# Side-chain replacements in a nanobody against the ribonuclease P protein component

A tyrosine on a helix marked this site on the ribonuclease P protein component, with a phenylalanine one turn away and a positively charged loop nearby. Every structure and outcome here came from computer prediction, with nothing measured in a laboratory.

Target sequence: MEDFNFGRELRLLTPSHYSRIFNEPARAATPFFTLLAKPNDQDQPRLGLTVAKKRVKKACQRNRIKRLARECFRLNKHNIDNIDIVLMVKSGIDEQSNEELTKQLTKLWRKINERCKPGAPKPPPFKKRPNKSVKSNKQT

Starting nanobody: QLQLVESGGGLVQAGGSMRLSCAASGSITDSIDGWHRQAPGKQRELVAAINDDETLYDDSVKGRFTISRDNTKNTVYLQMNSLKVEDTAVYYCARLVYDYEFRLYWGQGTQVTVSS

A model of the two together, with the target as the first chain:
Amino acid sequence: MEDFNFGRELRLLTPSHYSRIFNEPARAATPFFTLLAKPNDQDQPRLGLTVAKKRVKKACQRNRIKRLARECFRLNKHNIDNIDIVLMVKSGIDEQSNEELTKQLTKLWRKINERCKPGAPKPPPFKKRPNKSVKSNKQT
Amino acid sequence: QLQLVESGGGLVQAGGSMRLSCAASGSITDSIDGWHRQAPGKQRELVAAINDDETLYDDSVKGRFTISRDNTKNTVYLQMNSLKVEDTAVYYCARLVYDYEFRLYWGQGTQVTVSS
């Protein structure tokens, strides 16, 4: 099986994680990570992650990023409420150092946890921007 | 703005096949796409999802349904084979776009009715 460990491991997301994500999730992002989350009814936080071949071509890099994300989650989970988190990556992430990615994730765990707390200000609904479909960089 | 338009629903006899389509007005790039269904009196449930080259299915449809997408037509498909009466529901496509602007889109739904 070509690239067996990574191909099969891309199914780290479950139907439960996707179902929560399609129902008004909390969100947080950095240049290379996007987190979506919802409170769960379990006694611990749970992480689903995907590192797609389209975004990270080399299997060794996909495995590096997955291992880094799991380890960072494991070290921080005692400070995370009982939420289900879906972690996705963006292209270019494989060119970043472990140190830089760890910094981004450390901020994200805190941010997503705060955004899932009861009484947290709700982010605005997912927006449809009628006049722009690209980056929100306005020219002046 | 991105629009999702479902088509292909209707009436079909048990054991039959049907293909649902979800056409998007924009390119399929950084998105997770899914098909959900809601039967009368039940909660909406995820049926299938696709993220790049990875697919997953609810156990009730595994082996019978296939999700796929065609990036050149900006369309996501649900091929439904060996249909059962319990597959009767309104089917919704959904697209979660995760680029610089994070956005979730839903289609309006299409009815699938499986008669015995």

Residues were numbered sequentially along each chain, without an antibody scheme. In the starting model, the target's Tyr18 lay against binder Ile32, Leu46, Ala49 and Leu56, and its Phe22 against binder His36, Ala94 and Leu104. Binder Asp30 and Asp52 formed salt bridges to the loop carrying target Lys54 and Arg55. Each mutant was made from, and compared with, the best design so far, called the reference. All replacements were in the binder.

## Ile28 to Leu and Glu54 to Trp

Predicted affinity was higher with Ile28 changed to Leu and Glu54 to Trp. In CDR2, Glu54 had only grazed target Arg11 and Thr50. The tryptophan lay against target Tyr18 and hydrogen-bonded to Thr50 and the Leu49 backbone. The binder also shifted, adding a salt bridge from its Asp30 to target Lys54.

Tryptophan combines a broad nonpolar face with a hydrogen-bond donor, which plausibly suited this spot. Position 28 made no lasting contact either way, although the replacements were not tested separately. Both were carried into the new reference.

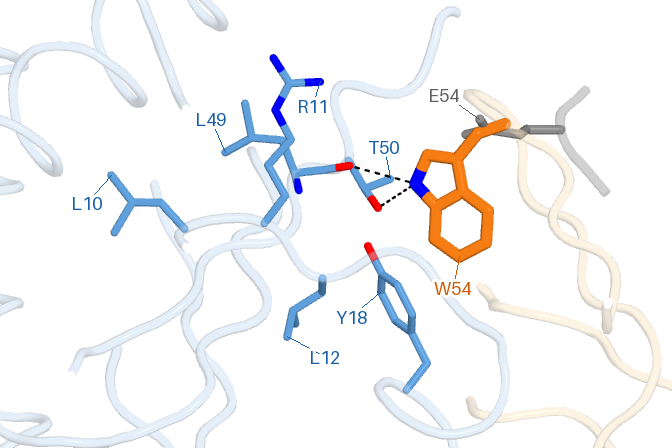
Glu54 to Trp, with the old side chain gray, the new one orange, and target residues including Tyr18, Leu49 and Thr50 blue. In every panel, a dashed line is a polar contact in that particular model; the text follows the consensus of the predictions, so the two can differ.

## Trp54 to Glu and Phe102 to Ala

Changing Trp54 to Glu and Phe102 to Ala was computed to be strongly unfavorable. In CDR3, Phe102 had rested on target Pro25, Leu36 and Phe126. Removing aromatic rings from both loops may have cost too much buried surface, but the mutant could not be placed reliably enough to check.

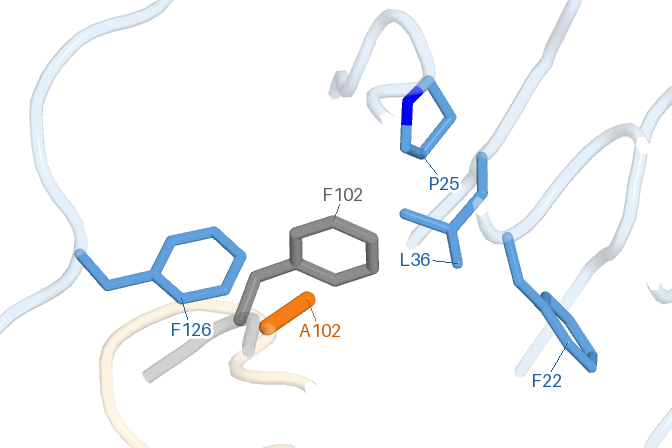
Phe102 to Ala, overlaid on the reference pose near target Pro25, Leu36 and Phe126.

## Asp53 to Leu and Leu104 to Phe

The mutant with Asp53 to Leu and Leu104 to Phe was predicted to bind far more weakly. Asp53 had formed a salt bridge with target Lys66 and a hydrogen bond to the Val51 backbone, while Leu104 had brushed target Phe22. Leucine cannot supply a carboxylate's polar interactions, a possible explanation, though no dependable complex emerged.

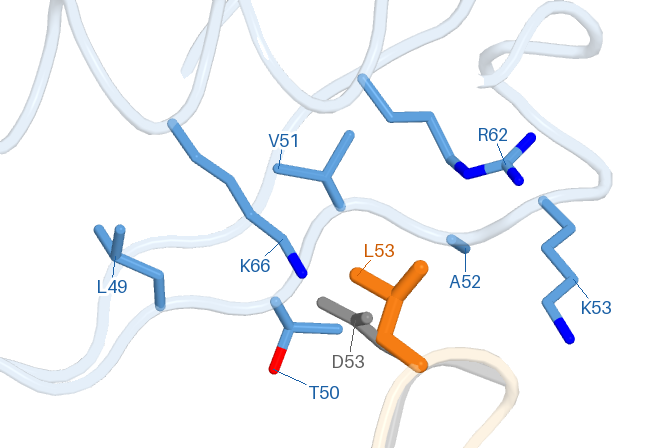
Asp53 to Leu, overlaid on the reference pose near target Thr50, Val51 and Lys66.

## Trp54 to Glu, Asp99 to Lys and Phe102 to Ala

Together, Trp54 to Glu, Asp99 to Lys and Phe102 to Ala were heavily disfavored by the calculation. Asp99 had paired with target Arg55. Reversing its charge did not rescue the design lacking both rings, and the new contacts remained uncertain.

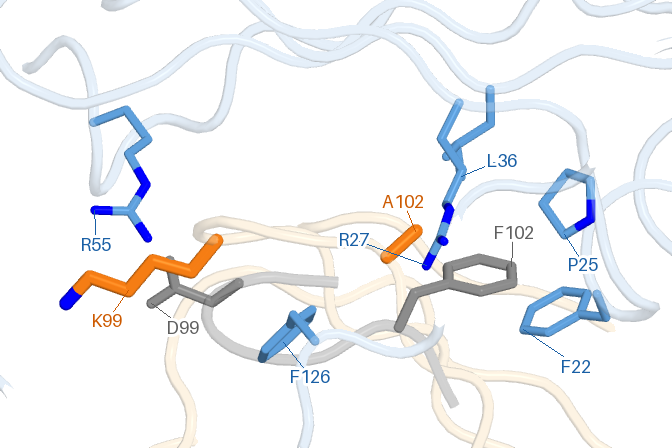
Phe102 to Ala and Asp99 to Lys, with target Pro25, Arg27 and Arg55.

## Glu101 to Pro and Phe102 to Ala

Predicted affinity was much lower after Glu101 to Pro and Phe102 to Ala. Glu101 had only skimmed target Phe126 and Lys127, so it had little direct contact to lose. Proline restricts the backbone and might have distorted CDR3, but there was no trustworthy model to confirm this.

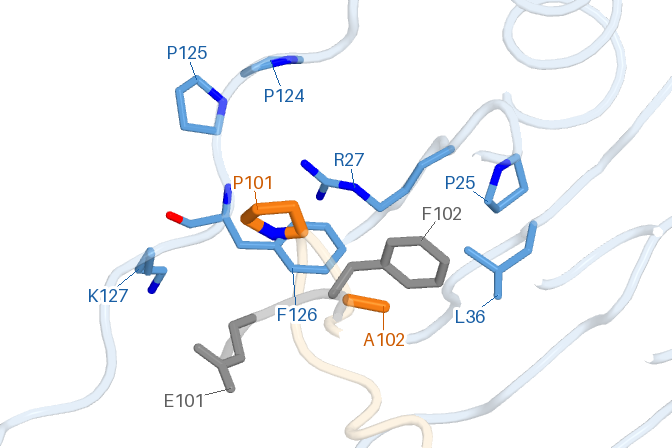
Phe102 to Ala and Glu101 to Pro, overlaid on the reference pose near target Pro25, Phe126 and Lys127.

## Asp53 to Leu and Asp99 to Glu

Pairing Asp53 to Leu with Asp99 to Glu was computed to be very unfavorable. The aspartates had bridged to target Lys66 and Arg55, respectively, and the mutant's placement was unresolved. Glutamate preserved the charge, making leucine the likelier cause, although the longer acid could also have mattered.

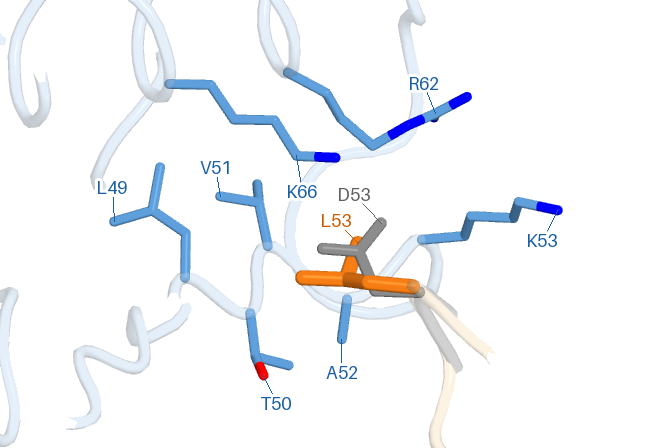
Asp53 to Leu, superimposed on the reference pose beside target Val51 and Lys66.

## Trp54 to Glu, Asp99 to Lys and Leu104 to Thr

With Trp54 to Glu, Asp99 to Lys and Leu104 to Thr, predicted affinity was about unchanged. Glu54 touched target Thr50 without the tryptophan's hydrogen bonds, and Lys99 gave up the bridge to target Arg55. However, Thr104 settled against target Phe22 and hydrogen-bonded to its backbone, while a shift brought binder His36 onto the same residue. Gains around the helix may have offset losses elsewhere. The reference was kept.

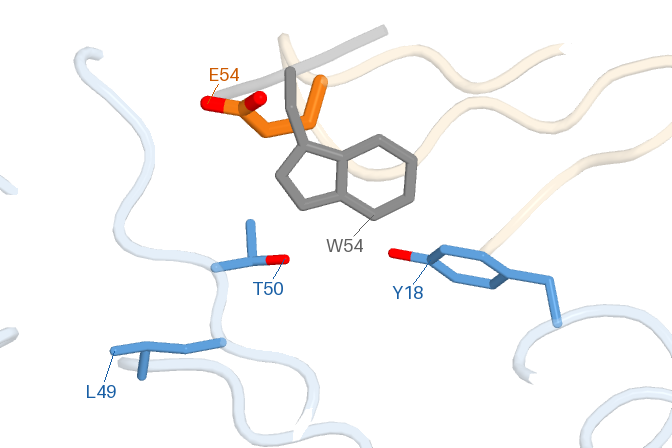
Trp54 to Glu, with target Tyr18, Leu49 and Thr50.

## Asp30 to Gly and Leu56 to Trp

The calculation strongly disfavored Asp30 to Gly combined with Leu56 to Trp. Asp30 had paired with target Lys54 and Arg55, and Leu56 had nestled among target Leu13, Thr14, Pro15 and Tyr18. Lost charge or crowding could have been responsible; neither could be checked without a settled binding geometry.

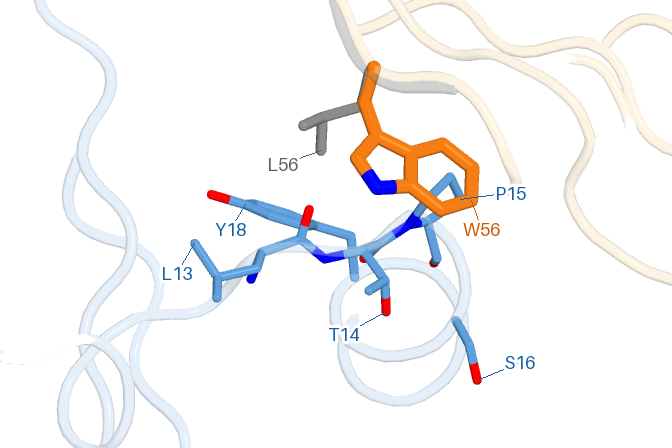
Leu56 to Trp, overlaid on the reference pose near target Leu13, Pro15 and Tyr18.

## Trp54 to Thr and Phe102 to Lys

After Trp54 to Thr and Phe102 to Lys, the nanobody was predicted to bind much more weakly. No reliable arrangement was found. Threonine was probably too short to reach target Tyr18, and lysine would have brought a charge to the nonpolar patch around target Leu36.

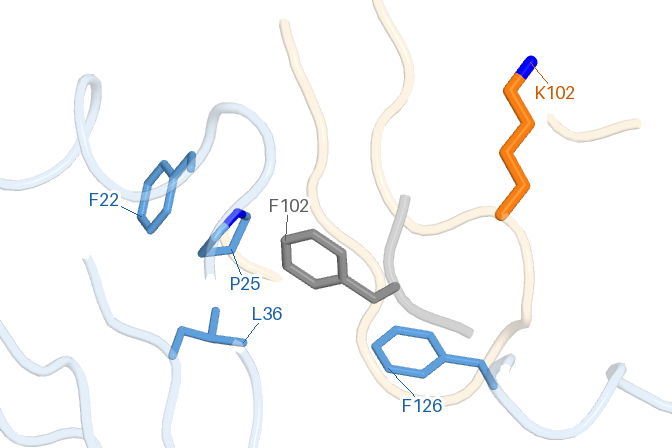
Phe102 to Lys, overlaid on the reference pose near target Pro25, Leu36 and Phe126.

## Asp30 to Thr and Ile32 to Leu

The CDR1 replacements Asp30 to Thr and Ile32 to Leu were computed to be highly unfavorable. Ile32 had leaned on target Phe22, and the new contacts could not be assigned. Like glycine earlier, threonine removed the charge facing target Lys54 and Arg55, suggesting that the acid mattered, though it was never replaced alone.

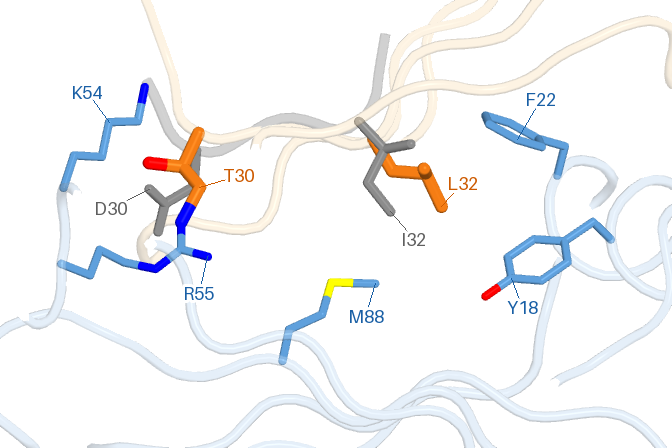
Asp30 to Thr and Ile32 to Leu, with target Phe22, Lys54 and Arg55.

## Asp52 to Phe, Asp53 to Leu and Leu56 to Ile

Predicted affinity was far lower with Asp52 to Phe, Asp53 to Leu and Leu56 to Ile. The aspartates had hydrogen-bonded to the target backbone at Val51, Lys53 and Lys54. Greasy side chains presumably suited this polar, basic stretch poorly, but the modelled complex was too uncertain to interpret.

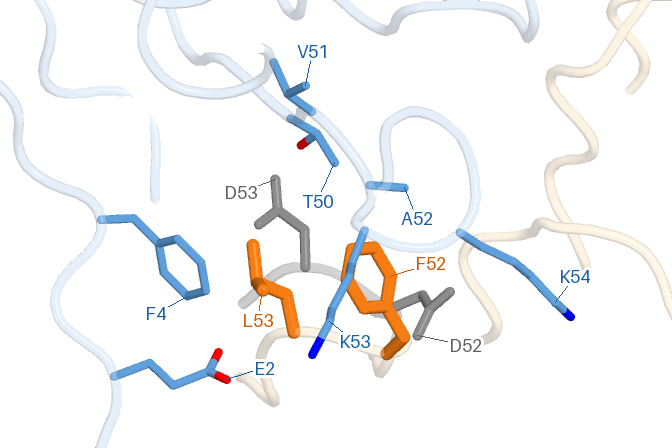
Asp52 to Phe and Asp53 to Leu, with target residues including Thr50 through Lys54.

## Asn51 to His and Asp99 to Tyr

Asn51 to His with Asp99 to Tyr was sharply disfavored by the calculation. His51 kept the hydrogen bond to target Thr50, while Tyr99 exchanged the bridge to target Arg55 for contact with Lys90. The binder moved, and its Asp52 and Asp53 lost hydrogen bonds to the target backbone. The bulkier histidine may have displaced its neighbors, at a cost invisible in its own contacts.

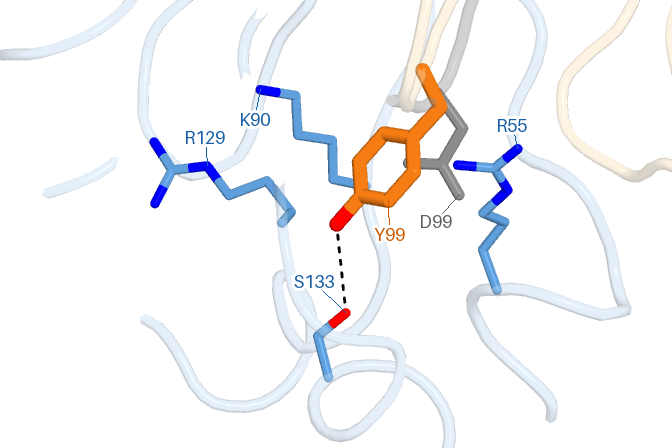
Asp99 to Tyr, with target Arg55 and Lys90.

## Asp99 to Lys, Phe102 to Ala and Leu104 to Thr

The mutant combining Asp99 to Lys, Phe102 to Ala and Leu104 to Thr was predicted to bind far more tightly. The backbone of Lys99 hydrogen-bonded to target Arg27, Ala102 fitted against target Pro25 and Arg27, and Thr104 again engaged target Phe22 and its backbone. A shift brought binder His36 and Leu46 onto that phenylalanine, although binder Asp30 lost its bridge to target Lys54.

Each replacement had appeared before without a predicted gain, but never all together with Trp54 retained. Smaller CDR3 side chains perhaps let the framework approach the helix while CDR2 stayed anchored. This mutant became the reference.

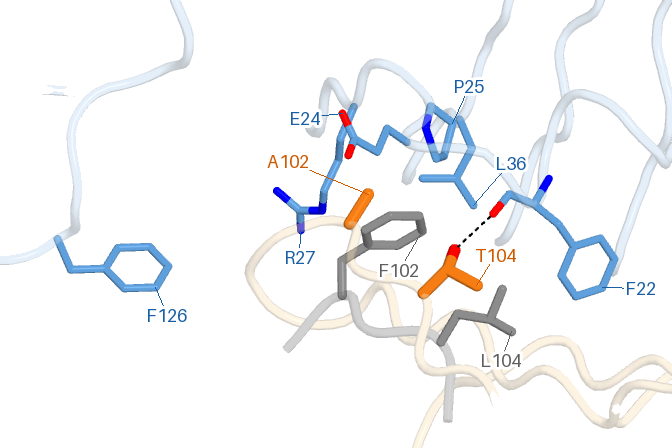
Phe102 to Ala and Leu104 to Thr, with target Phe22, Pro25 and Arg27.

## Tyr98 to Leu and Lys99 to Asp

Changing Tyr98 to Leu and Lys99 to Asp was computed to be strongly unfavorable. Both positions lost their backbone hydrogen bonds to target Arg27, and Leu98 still reached target Met88 but no longer Leu36. Since the backbone atoms were still available, the previous side chains had probably helped position the loop.

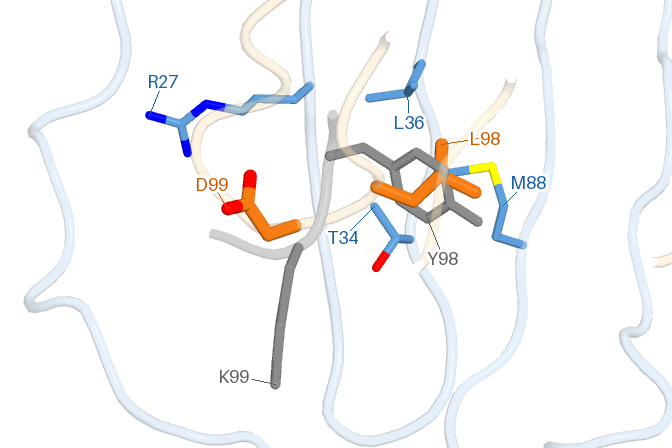
Tyr98 to Leu and Lys99 to Asp, with target Arg27, Leu36 and Met88.

## Ile32 to Pro, Asp53 to Leu and Tyr100 to Gln

Predicted affinity was much lower with Ile32 to Pro, Asp53 to Leu and Tyr100 to Gln. Pro32 scarcely reached target Phe22, and Gln100 kept the backbone bond to target Arg27 but lost Phe126. Leu53 lay along target Thr50, Val51 and Ala52 without the aspartate's hydrogen bond, and binder Trp54 lost its bond to target Thr50. The added nonpolar contact apparently did not compensate.

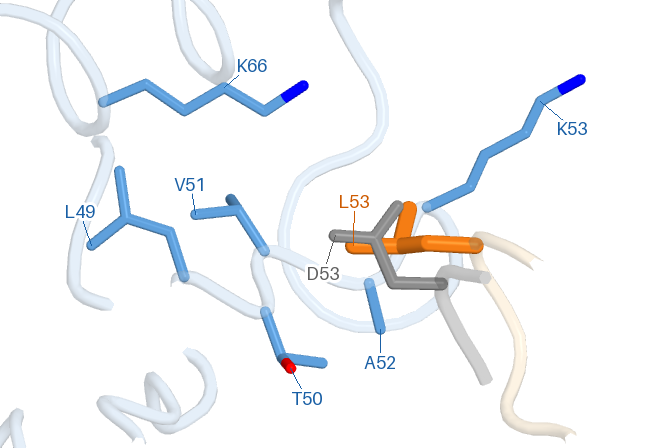
Asp53 to Leu, with target Thr50, Val51 and Ala52.

## The resulting design

The best design carried Ile28 to Leu, Glu54 to Trp, Asp99 to Lys, Phe102 to Ala and Leu104 to Thr. It was predicted to bind far more tightly than the start, with a confidently modelled interface.

Final sequence: QLQLVESGGGLVQAGGSMRLSCAASGSLTDSIDGWHRQAPGKQRELVAAINDDWTLYDDSVKGRFTISRDNTKNTVYLQMNSLKVEDTAVYYCARLVYKYEARTYWGQGTQVTVSS

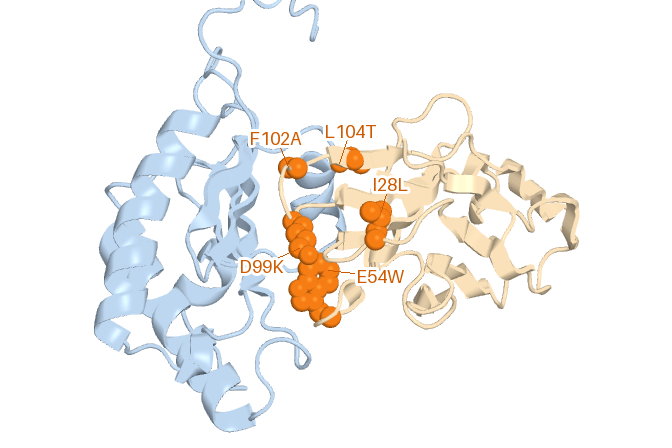
The whole final complex, with the target pale blue, the binder pale orange, and side chains differing from the start as orange spheres.

## What the target wanted from a binder

Around target Tyr18, the predictions favored nonpolar cover from binder Leu46, Leu56 and Trp54, the last also hydrogen-bonding to the target strand at Leu49 and Thr50. Along that strand and the following basic loop, they favored short polar or acidic side chains: binder Asp30, Asn51, Asp52 and Asp53.

Around target Phe22, they favored binder Ile32, His36 and Leu96 alongside a small, hydrogen-bonding Thr104. Near target Arg27, they favored aromatic Tyr98 and Tyr100 flanking Lys99, with the binder backbone positioned for hydrogen bonding. Ala102 was favored only in company with Trp54, Lys99 and Thr104.

The predictions argued against neutralizing the acids facing the basic loop, enlarging binder positions 51 or 56, introducing proline at 32 or 101, and removing the rings at 54 and 102 together. Because replacements always came in groups, these preferences applied most securely to combinations.